# Mutating a minibinder against CheW

The target was the chemotaxis protein CheW from Pseudoroseomonas.

Target sequence: MPQSSSAFHVPPARAQRILEQRTRDLAERGQVVAERPLPPMLICALGEELCGLSLEDVARVVPDGPCAPLPGAPPALLGLMGARGQAFLLLDLALALGRGQPARPGGHVLLLRHAAPRFAIRVDRVTGVQAPQSLPPDPHAGPGPLSGHALLPSAAPRPVLLGLIDTARLLHPFLPAAQTLGA

Starting binder sequence: MRTIAEIAREFERDPEGFVEDYRERERAALAEADGDEADRLPPYVDGDLDVESVREALETALRLA

Predicted starting complex, target first:
């Protein structure tokens, strides 16, 4: 049985988005799954989606600012930025998650506690800090930076879906152990 | 335009000058912002920028290119 390599496979990012849409549909219909509180997380927007990061991973939130491009780097690595006396490698969260478009400029940047090197993450906007409610584990979860989903408390009649960011997985492709390429 | 390798070599020739040039570009970008947006942008150009943190970031970027 011949196998066409990439032409007939659903890419892992596309499969994840399909599953995200099904989870969102269930939440919008008011179907309650077993839930328990997670620790408070930093909530940020990417387009119409919400993402959460552990507060332990974020040192500070600052407004978006200038960035010096680094041509030849992976597309999600936007460039070099200075903040609070330190240089950061600025990542676009939307591109790092495999979206087709970058985060909107002029929003916020998350300065991460990770060092050697330091990373920062551009998002559309930080909306606040909230304690989400967990959802059952996704049996189809992949190794990517979205580790799962949760629900945010809401005054609206339907709960709001939150994508959970695993910071270590997000940074992994950009850490020194990945590859060494000469310039 | 410039490759990461060229940027890194420029930095190593004059690290303090490189940092000052970066800060001048930040100041210029802030000066071109609209009035309301300029008032909302933080002053990224305040204080010294640590040369060693720049070196570390550029070395990492070189390995990724």
């Amino acid at each position: 049985m011949p196998q066409s390599s990439s032409a007939f496979h659903v890419p892992p990012a596309r499969a994840q988005r399909i599953l995200e849409q099904r989870t969102r549909d269930l939440a919008e219909r008011g179907q309650v799954v077993a839930e328990r509180p997670l620790p408070p997380m930093l909530i940020c927007a990417l387009g119409e989606e919400l993402c959460g990061l552990s507060l332990e991973d974020v040192a500070r939130v600052v407004p978006d600012g200038p960035c010096a491009p680094l041509p030849g780097a992976p597309p999600a690595l936007l460039g070099l930025m200075g903040a609070r006396g330190q240089a950061f490698l600025l990542l676009d969260l939307a591109l790092a998650l495999g979206r087709g478009q970058p985060a909107r400029p002029g929003g916020h940047v998350l300065l991460l506690r990770h060092a050697a090197p330091r990373f920062a993450i551009r998002v559309d906007r930080v909306t606040g800090v909230q304690a989400p409610q967990s959802l059952p584990p996704d049996p189809h979860a992949g190794p990517g930076p979205l580790s799962g989903h949760a629900l945010l408390p809401s005054a609206a009649p339907r709960p709001v879906l939150l994508g959970l960011i695993d910071t270590a997985r997000l940074l992994h492709p950009f850490l020194p152990a990945a590859q060494t390429l000469g310039a | 335009m410039r490759t990461i390798a060229e940027i890194a070599r420029e930095f190593e020739r004059d690290p303090e000058g490189f940092v000052e040039d970066y800060r001048e570009r930040e100041r210029a970008a802030l000066a071109e912002a609209d009035g309301d947006e300029a008032d909302r942008l933080p002053p990224y150009v305040d204080g010294d920028l640590d040369v060693e943190s720049v070196r570390e970031a550029l070395e990492t970027a070189l390995r990724l290119a």

All structures and outcomes described here were predicted computationally, and none has been tested at the bench.

## Leu41 to Val and Ala65 to Glu

Mutating the binder's Leu41 to Val and Ala65 to Glu was predicted to impair binding, so the starting design remained the template, the best so far. These loop residues had only grazed CheW Asp64 and Gly72, respectively. The variant could not be placed reliably on the target, leaving the cause unclear.

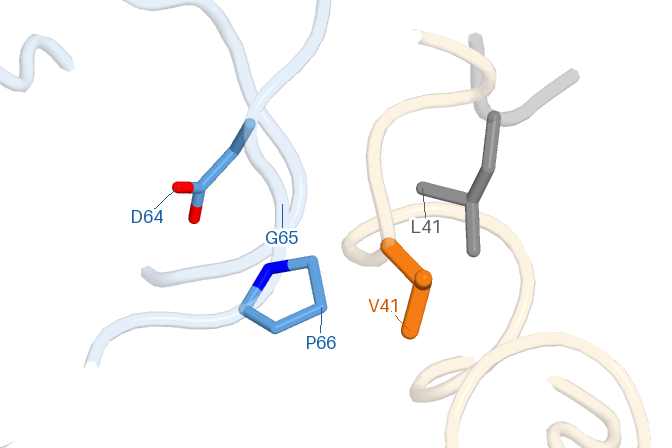
Leu41 to Val, overlaid on the earlier pose near CheW Asp64, Gly65 and Pro66, with the old side chain gray, the new orange and target residues blue. Each close-up shows one of several predicted models, with close polar atoms joined by dashes; only those that persist from model to model count as bonds in the text.

## Tyr22 to Phe and Glu37 to Arg

The variant with Tyr22 to Phe and Glu37 to Arg scored above the template and replaced it. In helix 2, Tyr22 had packed against CheW Ala68, Met81 and Gly82 and hydrogen-bonded to the Gly82 backbone. Phenylalanine gave up that bond but added CheW Leu80, suggesting that a plain ring suited this nonpolar patch. The binder's Leu30 also gained contact with CheW Pro66. Loop position 37 made no lasting contact either way, though its contribution was not isolated.

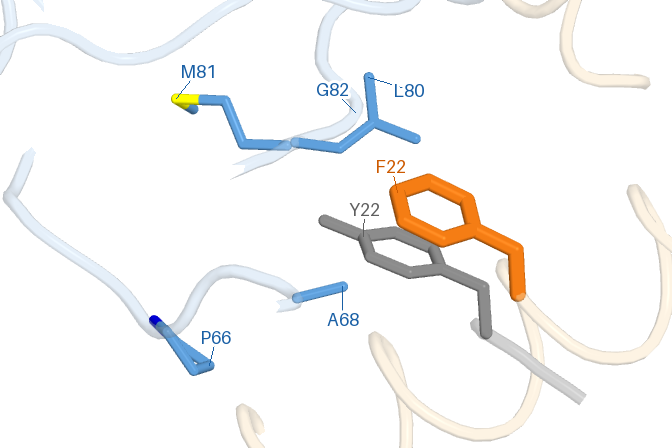
Tyr22 to Phe beside CheW Ala68, Leu80, Met81 and Gly82.

## Thr3 to Ser and Asp48 to Pro

The predicted effect of Thr3 to Ser with Asp48 to Pro was positive, and both loop mutations were carried forward. Ser3 now brushed CheW Pro71, while position 48 still just reached CheW Gly85. These contacts explained little; proline may have stiffened its loop in a useful shape.

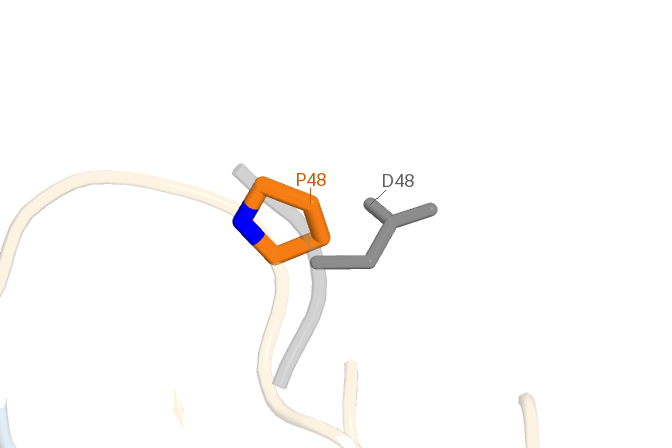
Asp48 to Pro, with no CheW residue near enough to draw.

## Arg23 to Leu and Glu26 to Asp

Changing Arg23 to Leu and Glu26 to Asp in helix 2 gave a variant that scored below the template. Leucine lost arginine's light contacts with CheW Gly82, Ala83 and Gly85. The shorter Asp26 stayed against CheW Pro66 but lacked glutamate's hydrogen bond to the Gly82 backbone. The losses may have added up, and neither mutation was kept.

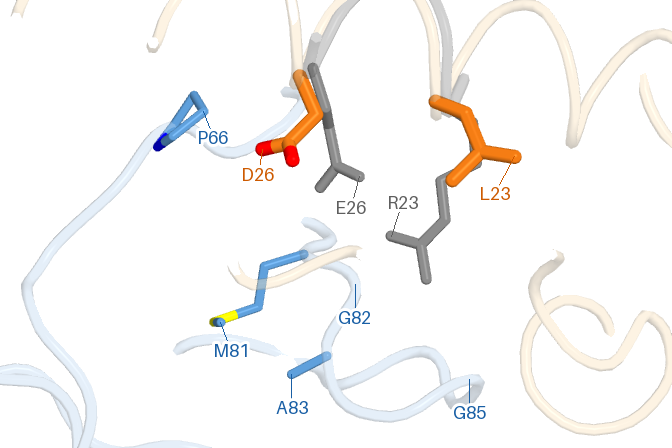
Arg23 to Leu and Glu26 to Asp near CheW Pro66, Gly82 and Gly85.

## Tyr44 to Phe and Ala57 to Glu

Tyr44 to Phe with Ala57 to Glu scored far below the template and was dropped. From its loop, Tyr44 had rested on CheW Val62, Pro63, Met81 and Ala83, hydrogen-bonded to the Pro63 and Gly65 backbones, and paired its main chain with that of Arg84. Phenylalanine, lacking the hydroxyl, met only CheW Gly82. In helix 3, Glu57 kept alanine's contact with CheW Leu89 and added others, including a salt bridge to Arg118, without rescuing the variant.

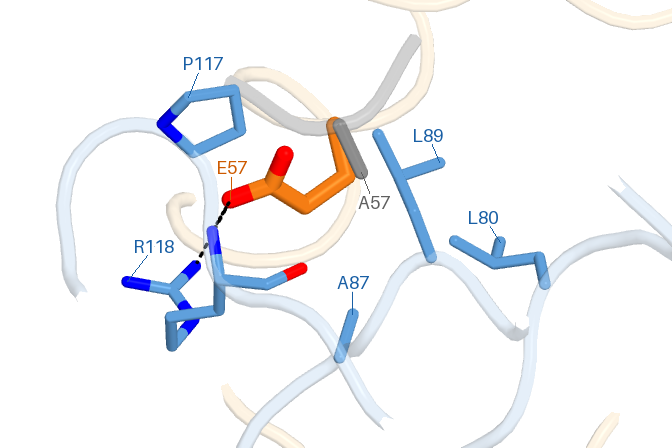
Ala57 to Glu among CheW Ala87, Leu89, Pro117 and Arg118.

## Arg2 to Lys and Tyr44 to Leu

Together, Arg2 to Lys and Tyr44 to Leu were predicted to impair binding, and the template stood. Near the binder's N-terminus, lysine grazed CheW Pro71 as arginine had. Leu44 held none of tyrosine's contacts, the likelier cause, perhaps because it offered neither a broad ring nor a hydroxyl.

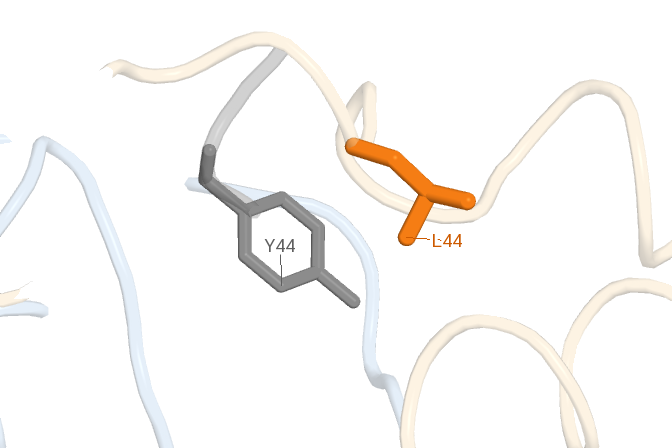
Tyr44 to Leu, with the old binder overlaid on the new pose and no CheW residue in drawing range.

## Leu30 to Trp and Leu49 to Glu

Leu30 to Trp and Leu49 to Glu had a negative predicted effect and were discarded. In helix 2, Trp30 kept contact with CheW Pro66 and added Gly65. Loop residue Leu49 had lain against CheW Gly85 and Gln86, whereas glutamate only skimmed Gln86. A charged group was probably a poor substitute for that nonpolar packing.

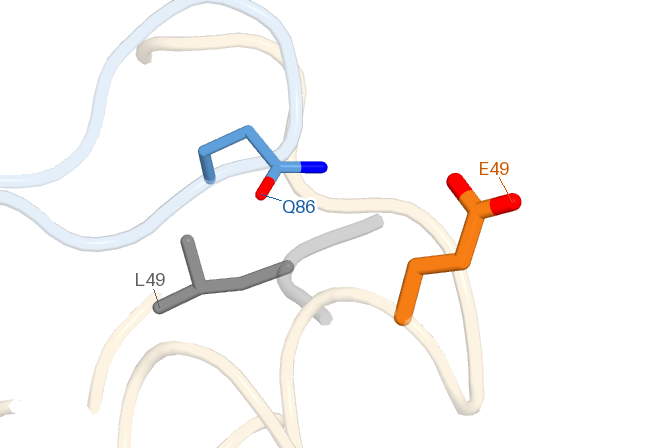
Leu49 to Glu near CheW Gln86, with the old binder overlaid on the new pose.

## Leu49 to Val and Asp50 to Leu

With Leu49 to Val and Asp50 to Leu, the predicted effect was strongly negative, so the template stayed. The shorter Val49 lost CheW Gly85 and scarcely reached Gln86, and Leu50 lost aspartate's main-chain hydrogen bond to CheW Gly85. Since leucine has the same backbone atoms, the loop had presumably shifted. The binder's Ala29 also left CheW Pro66, although its Ser53 gained a hydrogen bond to CheW Gln86.

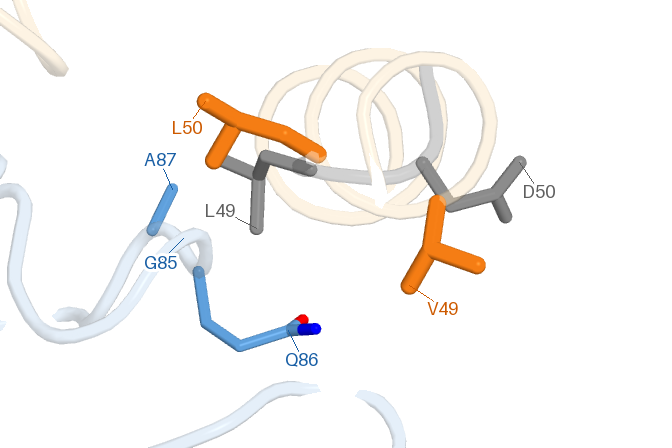
Leu49 to Val and Asp50 to Leu by CheW Gly85, Gln86 and Ala87, with the old binder overlaid on the new pose.

## Glu26 to Asp and Leu30 to Phe

Glu26 to Asp with Leu30 to Phe scored about level with the template and was not adopted. Phe30 covered CheW Pro66 as leucine had, while Asp26 loosened its contact there and again lacked the bond to CheW Gly82. That bond was apparently dispensable, unless phenylalanine compensated.

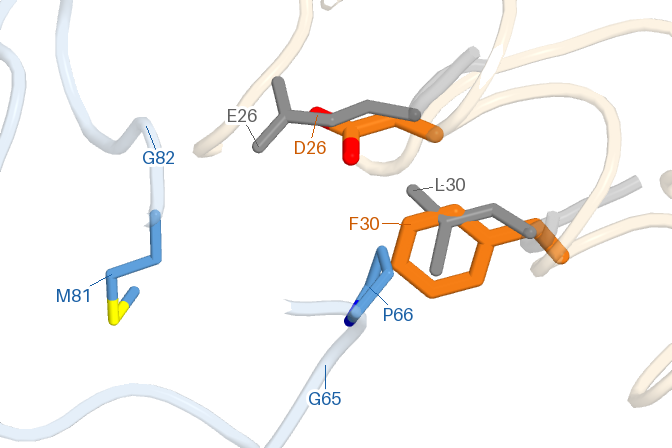
Glu26 to Asp and Leu30 to Phe near CheW Pro66 and Gly82.

## Leu49 to Ile and Glu56 to Leu

Predicted binding was essentially unchanged by Leu49 to Ile and Glu56 to Leu, and neither was retained. Ile49 preserved the contacts with CheW Gly85 and Gln86 and added Ala87, consistent with a preference for leucine-sized nonpolar residues. In helix 3, Leu56 extended glutamate's contact with CheW Ala116 to Pro117, with no evident benefit.

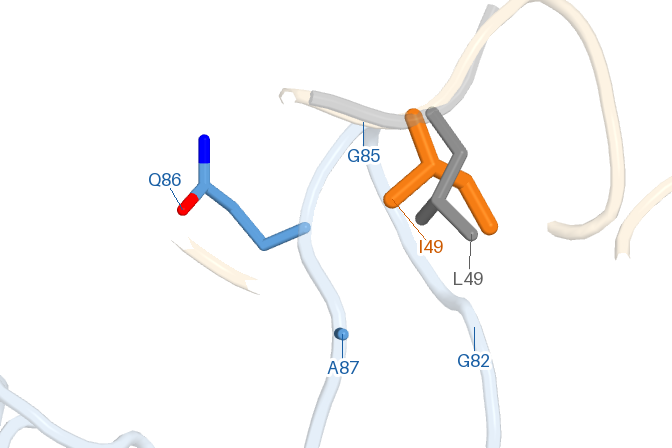
Leu49 to Ile against CheW Gly85, Gln86 and Ala87.

## Arg23 to Lys and Glu56 to Gln

Arg23 to Lys and Glu56 to Gln had a roughly neutral predicted effect, leaving the template in place. Lys23 lost arginine's glancing contacts, and Gln56 reached CheW Pro117 as well as Ala116. Both positions seemed tolerant of conservative changes.

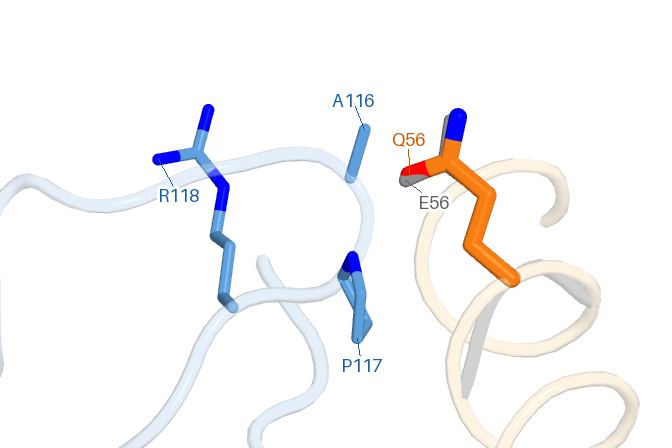
Glu56 to Gln beside CheW Ala116, Pro117 and Arg118.

## Ser53 to Asp and Ala61 to Val

The helix 3 pair Ser53 to Asp and Ala61 to Val scored on a par with the template and was set aside. Asp53 kept serine's hydrogen bond to the CheW Ala87 backbone and added a salt bridge to Arg118. Val61 settled on CheW Leu70 and Ala73, where alanine had only brushed Leu70. Losses elsewhere may have offset this: the binder's Ile4 left CheW Pro71 and Ala73, and its Glu26 no longer bonded to CheW Gly82.

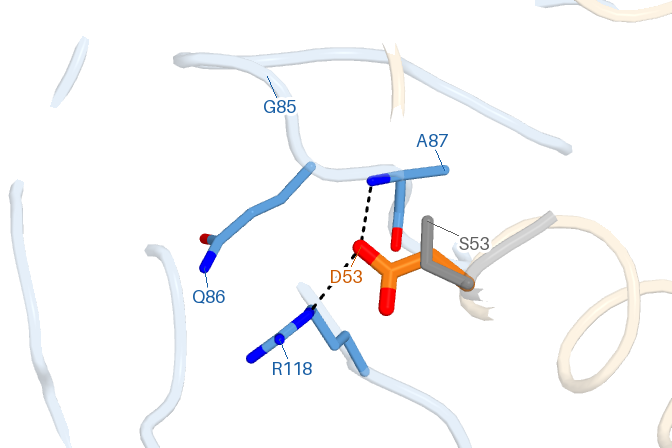
Ser53 to Asp near CheW Gln86, Ala87 and Arg118.

## Glu26 to Gln and Leu30 to Ile

Glu26 to Gln and Leu30 to Ile were predicted to improve binding, and this variant became the template. Gln26 kept the hydrogen bond to the CheW Gly82 backbone and moved its packing from Pro66 to Gly82, while Ile30 stayed on CheW Pro66. A neutral amide of glutamate's length may sit more comfortably against backbone, but either mutation could have been responsible.

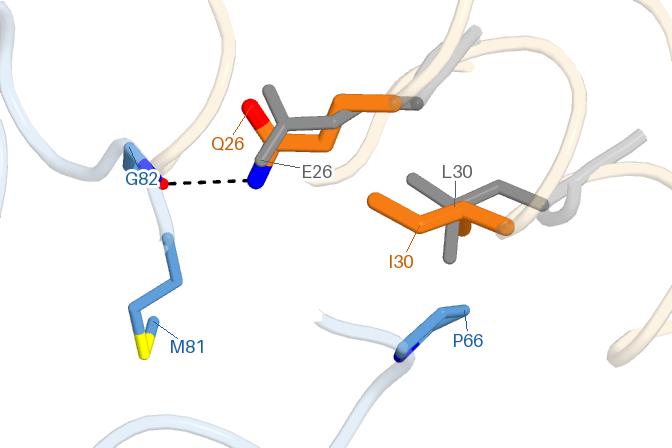
Glu26 to Gln and Leu30 to Ile by CheW Pro66, Met81 and Gly82.

## Ile4 to Ser and Gln26 to Leu

The variant carrying Ile4 to Ser and Gln26 to Leu scored far below the template and was rejected. In helix 1, Ile4 had covered CheW Leu70, Pro71 and Ala73; serine offered only a hydrogen bond to the Pro71 backbone, probably a poor trade on so nonpolar a surface. Leu26, whose side chain cannot hydrogen-bond, moved from CheW Gly82 to Cys67. The binder's Tyr44 also lost its main-chain bond to CheW Arg84.

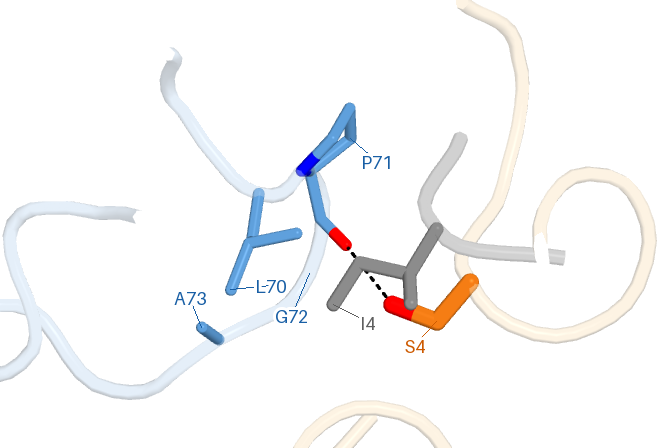
Ile4 to Ser beside CheW Leu70, Pro71 and Ala73.

## Phe22 to Glu and Asp50 to Thr

Introducing Phe22 to Glu and Asp50 to Thr was predicted to impair binding severely, and neither was kept. No trustworthy pose emerged, so the new contacts were unknown. A charge in place of the ring against CheW Ala68, Leu80 and Met81 was plausibly costly, and threonine may have disturbed the backbone pairing with CheW Gly85.

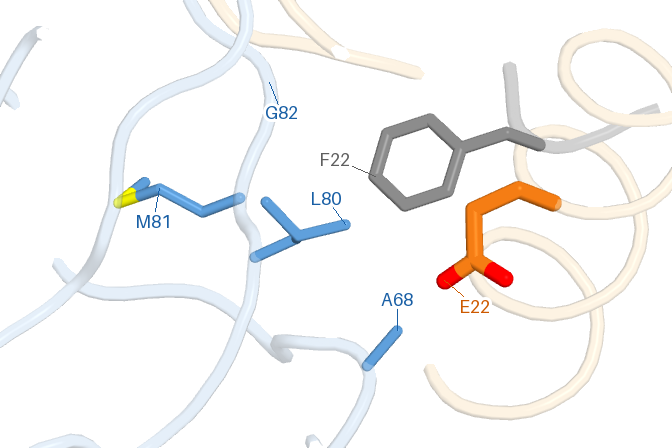
Phe22 to Glu with CheW Ala68, Leu80, Met81 and Gly82.

## Ala29 to Ile and Tyr44 to Phe

For Ala29 to Ile with Tyr44 to Phe, the predicted effect was large and negative, and the template was retained. In helix 2, Ile29 met CheW Pro66 as alanine had. Phe44 slid from CheW Val62 and Pro63 toward Gly65, Met81 and Gly82, losing the main-chain bond to Arg84. This again suggested that the hydroxyl helped position the ring, although the mutation was never tested alone.

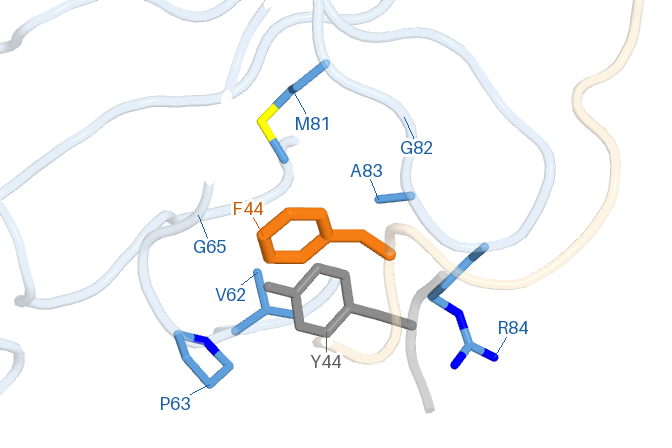
Tyr44 to Phe among CheW Val62, Pro63, Met81 and Arg84.

## The final design and what CheW wants from a binder

The best design scored far above the start and had a confidently predicted interface. It carried Thr3 to Ser, Tyr22 to Phe, Glu26 to Gln, Leu30 to Ile, Glu37 to Arg and Asp48 to Pro.

Final binder sequence: MRSIAEIAREFERDPEGFVEDFRERQRAAIAEADGDRADRLPPYVDGPLDVESVREALETALRLA

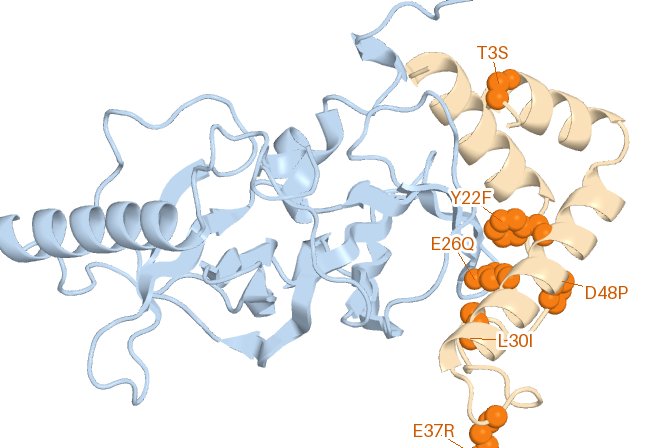
The final complex, with CheW pale blue, the binder pale orange and mutated side chains as orange spheres.

The predictions favored nonpolar binder side chains over the target's loops and strands: Ile4 on CheW Leu70, Pro71 and Ala73; Phe22 on CheW Ala68, Leu80 and Met81; Ile30 on CheW Pro66; and leucine or isoleucine at 49 on CheW Gly85 and Gln86. Helix 3 extended the interface across CheW Leu89, Pro117 and Phe174.

They also favored hydrogen bonds to the target's backbone, from Gln26 to CheW Gly82, from Ser53 to CheW Ala87, and from the main chains of Tyr44 and Asp50 to CheW Arg84 and Gly85, respectively.

Because mutations came in pairs, individual effects remained inferences. Still, the predictions argued against replacing Tyr44 or Asp50, placing an acid at 22 or 49, or shrinking Ile4 to a polar residue, and neither variant that added a salt bridge to CheW Arg118 scored above its template.